# Designing a nanobody against an Enterococcus HNH protein

The target was an HNH endonuclease signature motif containing protein from Enterococcus.

Target sequence: MDRRGGWNRGKKTGPRKTENRNSLPIGSETVFRGVIHIKTKRGKWEPKHRWLWEQECGPIPDKHIVVFRDGDKNNVVIENLMLVTRHELAILNKKKMLDVPNQYRETAILTGKIMAKSLERGKEIGL

Starting nanobody, numbered sequentially along the chain: QVQLQESGGGLVQAGGSLRLSCAASGSISSFSRMDWDRQAPGKQRELVATIIYDGDTNYADSVKGRFTISRDNAKNTVYLQMNSLKPEDTAVYYCNANSRRNPYSIEHYWGQGTQVTVSS

The two are predicted to dock like this:
């Protein structure tokens, strides 16, 4: 598998709080509410993990979100990103399945996906 | 299963131009991203140009203003137009692509490469 570095992969630099963020060049980074954001060609600040997903994988499907496999919001590399549905996320949150050490986070997410699939299968066959 | 085949490489004098082609055996409209990479002898492979599903493009700083990536969905072909070539552009150029077939996994496809040699 070839290394596919994003043009701004791994950068954590962003504007100082007092600077006008709209004047910063494309590819600049900042942190907002604990999430790295990147200034895109659209002239907008977007969450870097969502932007990276779209660069690599295409549009994020409806009712999906991009999450971090290891729970580290600063580890923005495509290998650390995965999709969950809003339904899956609701299950994970309601059952507090993500309240685990980071090394178990991906397993918890996959378990939540299995639970969501099982519920949908039960509805399809009337159980 | 998609196969990618590069062509258009060769020997060219500095200042000259080449157009590389990457023909796909299937539809390229399903690809989320297509790239041209290059690898010079003894150097790491580097990303040269990208085109994504909405037509947006990006370039390495070393080639901006000289190289243009484009695609023709009807011909299932991606191009790299290389102008004002320099000896440091000498490398094997690879076409590669990402597919959106499965939202939970990305399939990657690679060409075999085409040699570009720029003489001074």
């Amino acid at each position: 598998m070839d290394r596919r570095g994003g043009w701004n992969r791994g950068k954590k630099t962003g504007p100082r709080k007092t600077e006008n963020r709209n004047s910063l060049p494309i590819g600049s980074e900042t942190v907002f509410r604990g999430v790295i954001h990147i200034k895109t060609k659209r002239g907008k600040w977007e969450p870097k993990h969502r932007w990276l997903w779209e660069q690599e994988c295409g549009p994020i499907p409806d009712k999906h979100i991009v999450v971090f496999r290891d729970g580290d919001k600063n580890n923005v590399v495509i290998e650390n990103l995965m999709l969950v549905t809003r339904h899956e996320l609701a299950i994970l949150n309601k059952k507090k399945m993500l309240d685990v050490p980071n090394q178990y986070r991906e397993t918890a997410i996959l378990t939540g996906k299995i639970m969501a699939k099982s519920l949908e299968r039960g509805k399809e066959i009337g159980l | 299963q998609v196969q990618l085949q590069e062509s258009g490489g060769g020997l060219v004098q500095a200042g000259g131009s080449l157009r590389l082609s990457c023909a796909a055996s299937g539809s390229i409209s399903s690809f989320s991203r297509m790239d041209w990479d290059r690898q010079a002898p003894g150097k790491q492979r580097e990303l040269v140009a990208t085109i994504i599903y909405d037509g947006d493009t990006n370039y390495a700083d070393s080639v901006k203003g000289r190289f243009t990536i484009s695609r023709d969905n009807a011909k299932n072909t991606v191009y790299l137009q290389m102008n004002s070539l320099k000896p440091e552009d000498t490398a094997v150029y690879y076409c590669n692509a990402n597919s959106r077939r499965n939202p939970y996994s990305i399939e990657h496809y690679w060409g075999q490469g085409t040699q570009v040699t720029v003489s001074s």

All structures and binding outcomes here came from computation, and none was measured.

Trial 1. The first mutations were N98K+Y104H, both in the binder's CDR3. The starting design had no reliable pose, so neither old residue had known contacts. The pair was predicted to hurt binding. The variant found no reliable pose either, leaving no contacts to explain the result.

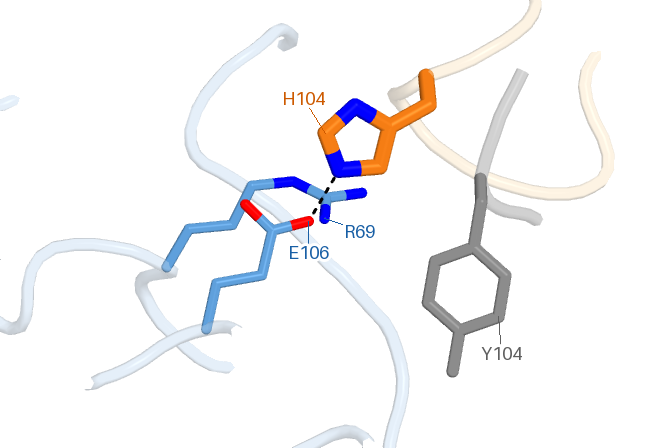
Y104H near target R69 and E106, with the old binder laid onto the new pose, the old side chain gray, the new one orange and target residues blue. Throughout, dashed lines are the polar contacts of just the one model drawn; the discussion ignores those that don't recur across predictions.

Trial 2. Y53N+T57P altered the starting binder's CDR2, where contacts were likewise unknown. The pair appeared detrimental to predicted binding. The pose remained uncertain, so neither the lost aromatic ring nor the added proline could be blamed.

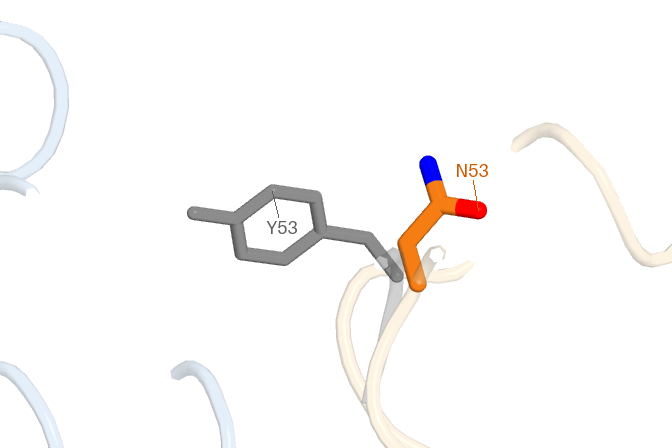
Y53N, with the old binder laid onto the new pose and no target residue close enough to draw.

Trial 3. P103A replaced a CDR3 proline that had no established partner. This variant gained predicted affinity and became the running best. A credible pose emerged, with binder A103 packed against target L83 and the two backbones hydrogen bonded. Removing the proline ring may have helped the loop settle along that target strand.

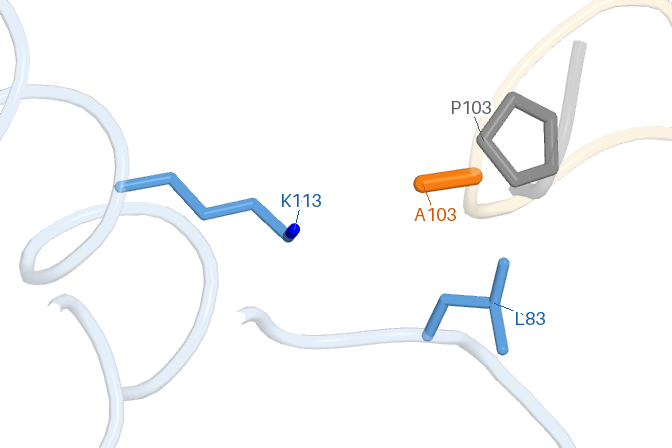
P103A beside target L83 and K113, with the old binder laid onto the new pose.

Trial 4. H108Y changed a CDR3 histidine that made no lasting contact with the target. The binding outlook was likely positive, and the mutation was kept. Binder Y108 only grazed I78, in a target loop. The larger ring may have covered a little more nonpolar surface, though so faint a contact explained little.

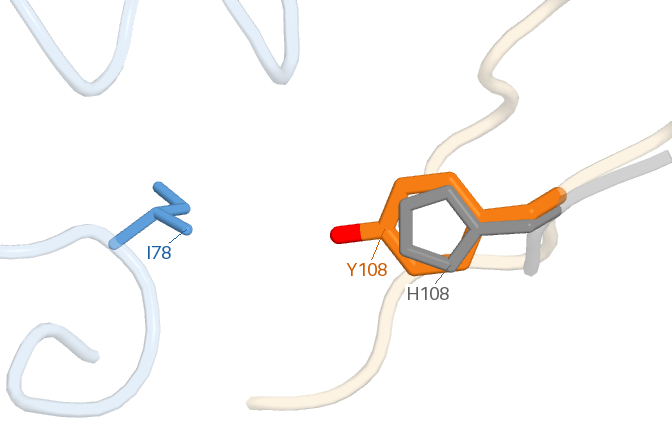
H108Y beside target I78.

Trial 5. Next came T50R+Y53W+N98S+A103E. In CDR2, binder T50 had no stable partner, and Y53 lay against target E54, G58 and P59. In CDR3, N98 hydrogen bonded to target E56 and its backbone, while A103 held target L83. The set was predicted to help binding, and all four were carried forward. Binder R50 brushed target Q55, W53 hydrogen bonded to the target E54 backbone while covering G58 and P59, and S98 kept the old bonds. Binder S32 gained hydrogen bonds to the backbone of target C57 and G58. Binder E103 retained L83 and added a hydrogen bond to target H64 and a salt bridge to target K113, despite the nearby negative charge of E88. These polar contacts were a plausible source of the gain, but this trial isolated no single mutation.

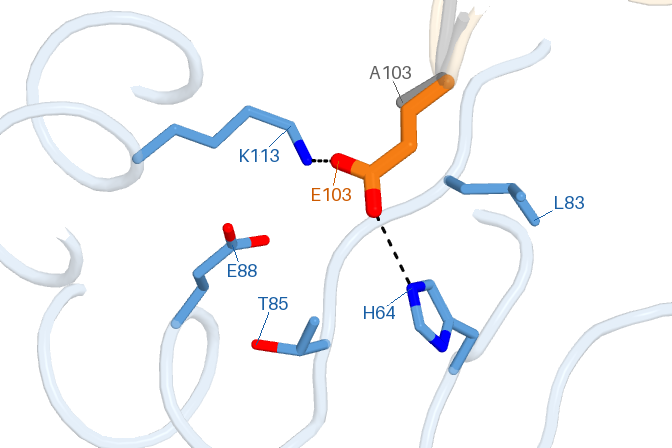
A103E among target H64, L83, T85, E88 and K113.

Trial 6. T57I+S99V+R100E+Y108M spanned CDR2 and CDR3. Binder T57 had a backbone hydrogen bond to target K41, and R100 rested on target W53, C57 and L83. Binder S99 skimmed target E56, and Y108 skimmed E56 and I78. The combination appeared harmful to predicted binding. The nanobody adopted a different pose, with I57 and V99 out of contact, E100 against target F32 and salt bridged to target R33, and M108 on target T30 and W45. These new contacts apparently did not make up for leaving the original site.

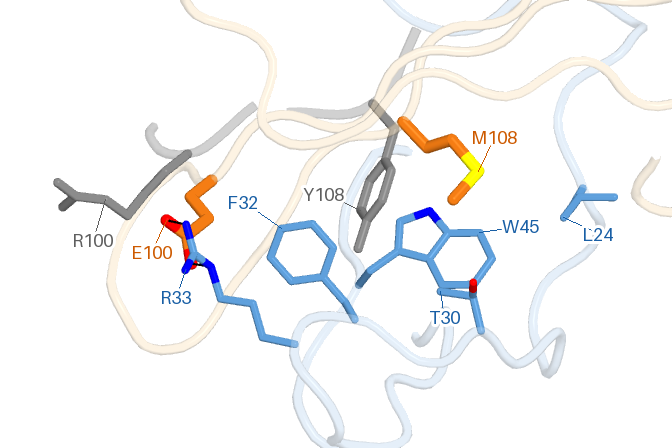
R100E+Y108M near target T30, F32, R33 and W45, with the old binder laid onto the new pose.

Trial 7. S99R lengthened a CDR3 residue that only just reached target E56. The variant's predicted affinity stayed about the same, and the running best stood. The arginine also merely brushed E56 and formed no salt bridge, suggesting that an opposite charge needs suitable geometry as well as proximity.

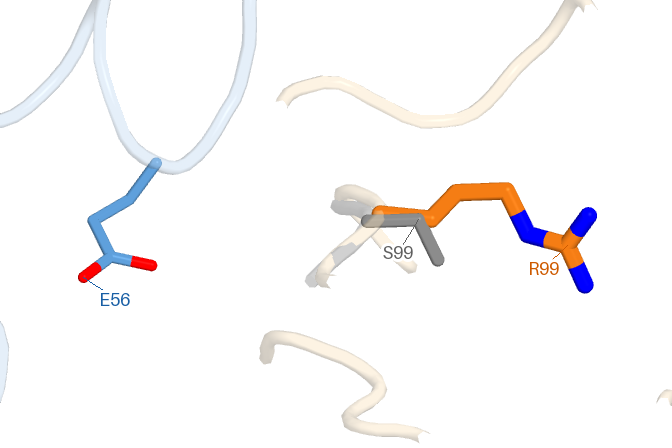
S99R beside target E56.

Trial 8. S32A+Y104F removed two hydroxyl groups. Binder S32, in CDR1, packed on target C57 and hydrogen bonded to the backbone of E56, C57 and G58. Binder Y104, in CDR3, lay on target M82 and L110, with a backbone hydrogen bond to R69. The outlook for binding was likely favorable, and both were kept. A32 gave up its hydrogen bonds and packed on target E56 and C57, while F104 retained M82 and R69 but lost L110. The shorter contact list did not explain the gain. Perhaps a hydroxyl cost more to strip of water than it repaid at the interface.

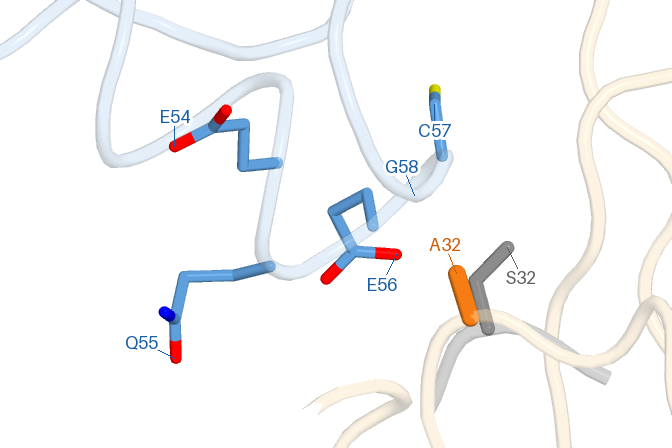
S32A beside the target stretch from E54 to G58.

Trial 9. Consider T57V+S98N+S99I+Y108Q. Binder T57 had its backbone bond to target K41, S98 hydrogen bonded to target E56, S99 lightly touched E56, and Y108 lightly touched E56 and I78. The set was predicted to hurt binding badly. V57 and N98 preserved their bonds, but I99 and Q108 made no lasting contact, and the pose shifted. Binder F104 picked up target L110 and K113, while binder A32 and R33 stopped packing on target E56 and R100 left target L83. Looser packing around E56 may have mattered, though no one mutation could be singled out.

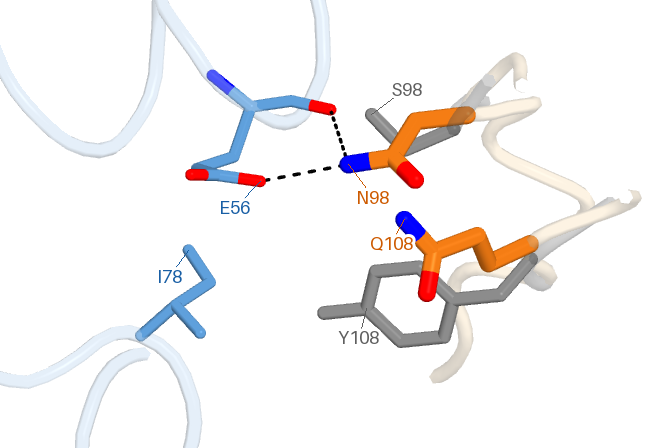
S98N+Y108Q near target E56 and I78.

Trial 10. R100P replaced the CDR3 arginine lying across target W53, C57 and L83. It appeared inconsequential for predicted binding and was not adopted. Proline touched only target C57. Either the other contacts contributed little, or a stiffer loop offset their loss.

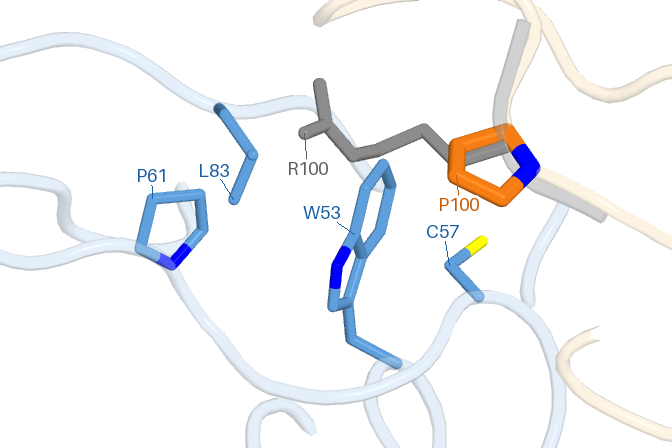
R100P near target W53, C57, P61 and L83.

Trial 11. N102G removed a CDR3 side chain that made glancing contact with target W53. The variant lost predicted affinity. Glycine had no stable contact, and its flexibility may have made the loop harder to hold in its bound shape.

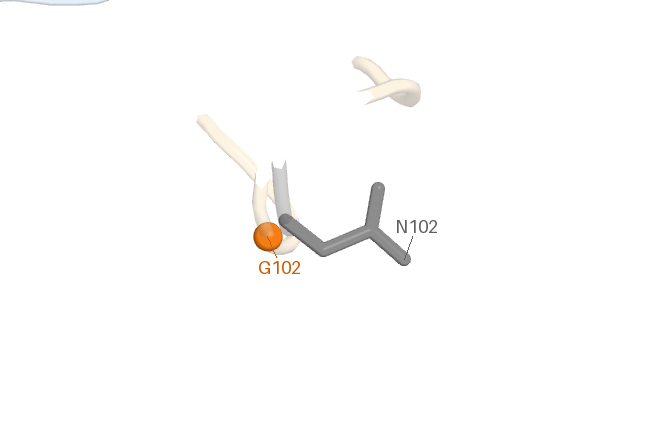
N102G, with no target residue close enough to draw.

Trial 12. F31L+D54N+R100P+E103P involved all three binding loops. Binder F31 had no regular partner, D54 formed a salt bridge with target R42, R100 lay on target W53, C57 and L83, and E103 engaged target H64, L83 and K113. The binding outlook was likely strongly negative. L31 and N54 made no lasting contacts, P100 kept only C57, and P103 kept only L83. Binder A32 also lost its packing on target E56, and T57 its bond to target K41. Since R100P alone had been neutral, the two lost salt bridges were reasonable suspects.

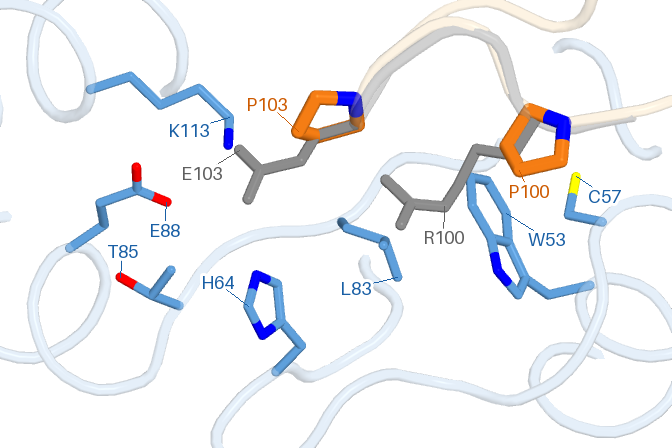
E103P+R100P near target W53, C57, H64, L83, E88 and K113.

Trial 13. E103Q neutralized the binder glutamate that bonded to target H64, L83 and K113 and sat near E88. It was predicted to weaken binding. Glutamine kept the H64 and L83 contacts but offered K113 only a hydrogen bond, while binder W110 gained packing on target M1. With side-chain shape nearly unchanged, the result suggested that the salt bridge outweighed any repulsion from E88.

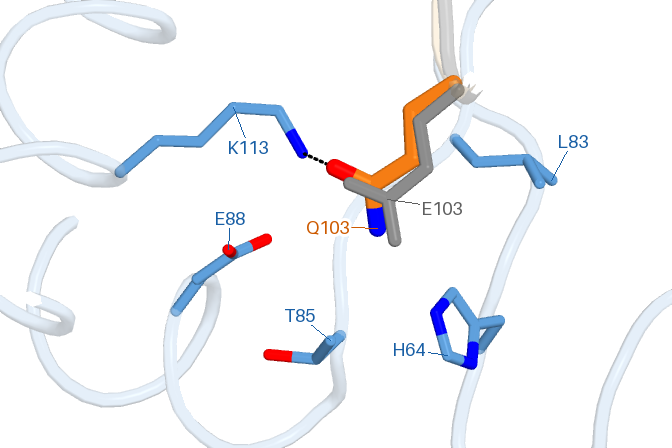
E103Q among target H64, L83, E88 and K113, with the old binder laid onto the new pose.

Trial 14. E103P alone restored the starting proline in place of that glutamate, the partner of target H64, L83 and K113. It appeared severely detrimental to predicted binding. Proline retained the packing and backbone hydrogen bond with L83 but lost H64 and K113. Because alanine had also outperformed proline here, backbone strain probably added to the cost of the missing polar contacts.

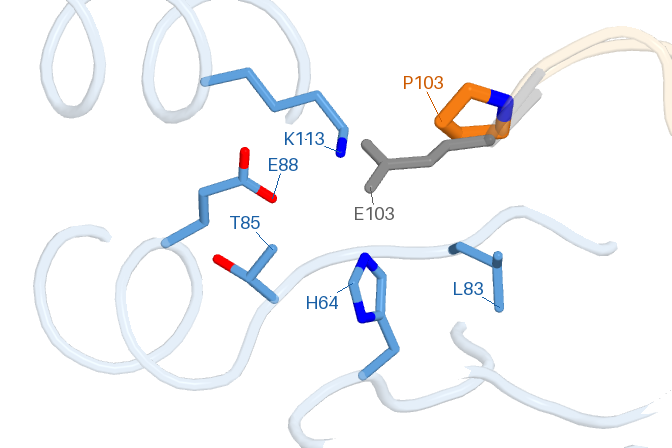
E103P among target H64, L83, E88 and K113.

Trial 15. I52L+E103M changed a CDR2 isoleucine resting on target Q55, along with the glutamate that bridged target H64 and K113. This variant had lower predicted affinity. L52 still touched Q55, and M103 kept L83 and packed on H64, but made no side-chain polar bonds. Binder F104 gained target L110 and K113, while binder W53 lost its hydrogen bond to target E54 and S98 lost one to target E56. The result fitted a preference for negative charge at binder position 103, although I52L may have contributed.

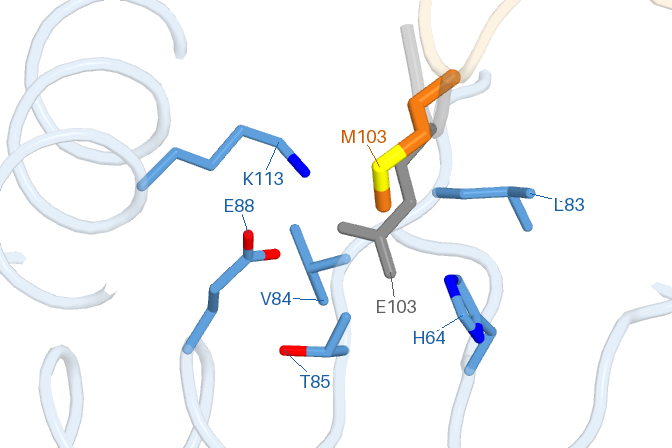
E103M among target H64, L83, E88 and K113.

Trial 16. I106P replaced a CDR3 isoleucine that packed on target C57 and I78. The outlook for binding was likely positive, and the variant became the running best. Proline kept both contacts and added target E56. Binder Y108 now hydrogen bonded to E56, and F104 reached target L110 and K113. In exchange, binder R33 lost packing on E56, S98 lost one bond to it, and R100 left target L83. The ring probably steadied a favorable loop shape while still supplying a nonpolar surface.

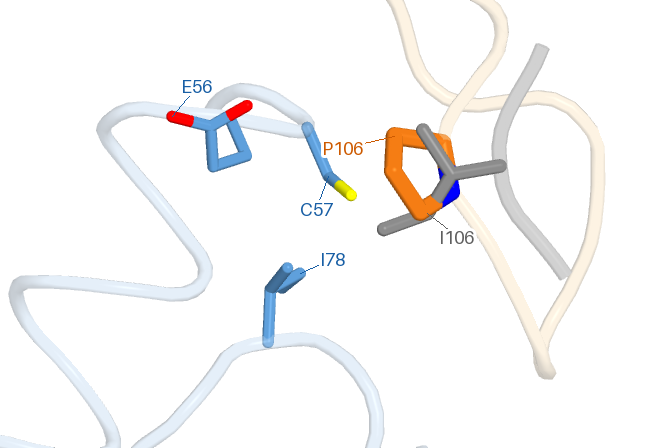
I106P against target E56, C57 and I78.

Trial 17. Y108R replaced the CDR3 tyrosine that hydrogen bonded to target E56. It was predicted to hurt binding substantially. Arginine formed a salt bridge with E56, but binder A32 lost its packing on E56 and binder E103 its packing on target L83. The flexible, charged side chain may have unsettled the neighboring fit by more than the salt bridge was worth.

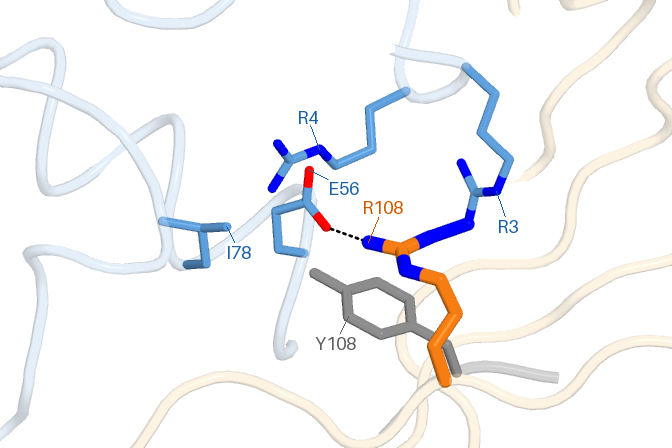
Y108R near target R3, R4, E56 and I78.

The best design overall came from trial 16 and carried S32A+T50R+Y53W+N98S+P103E+Y104F+I106P+H108Y. It had a confidently modelled interface and far better predicted binding than the start.

Final sequence: QVQLQESGGGLVQAGGSLRLSCAASGSISSFARMDWDRQAPGKQRELVARIIWDGDTNYADSVKGRFTISRDNAKNTVYLQMNSLKPEDTAVYYCNASSRRNEFSPEYYWGQGTQVTVSS

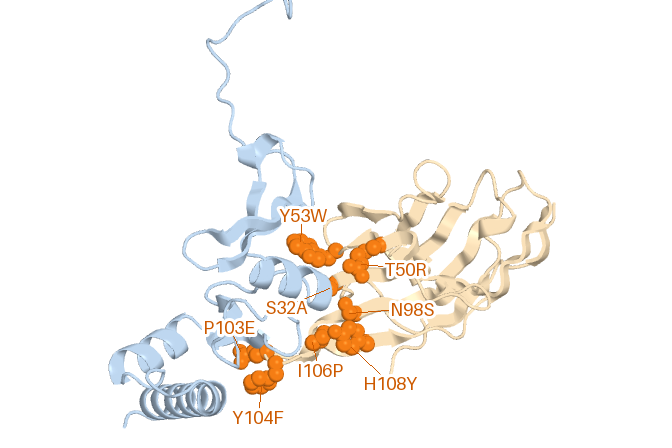
The whole final complex, with the target pale blue, the binder pale orange and side chains that differ from the start shown as orange spheres.

The predictions favored a binder that held two neighboring parts of this target. At the strand containing target M82 and L83, binder position 103 did best as a glutamate, bonding backbone to backbone with L83 and forming a salt bridge with target K113. Beside it, an aromatic F104 covered target M82, L110 and K113 and made a backbone hydrogen bond to R69.

At the helix ending in target E56 and C57, the models favored compact nonpolar residues, A32 and P106, for packing. Binder R33 supplied a salt bridge to E56, Y108 a hydrogen bond, and S98 a bond to its backbone. The large ring of binder W53 covered target G58 and P59 and hydrogen bonded to the E54 backbone. The support for A32, W53, S98 and F104 came only from combined mutations.

Binder position 99 tolerated arginine and position 100 tolerated proline, neither with a predicted gain. The predictions argued against neutral residues at 103, especially proline, against glycine at 102, and against arginine at 108, even though it paired with target E56.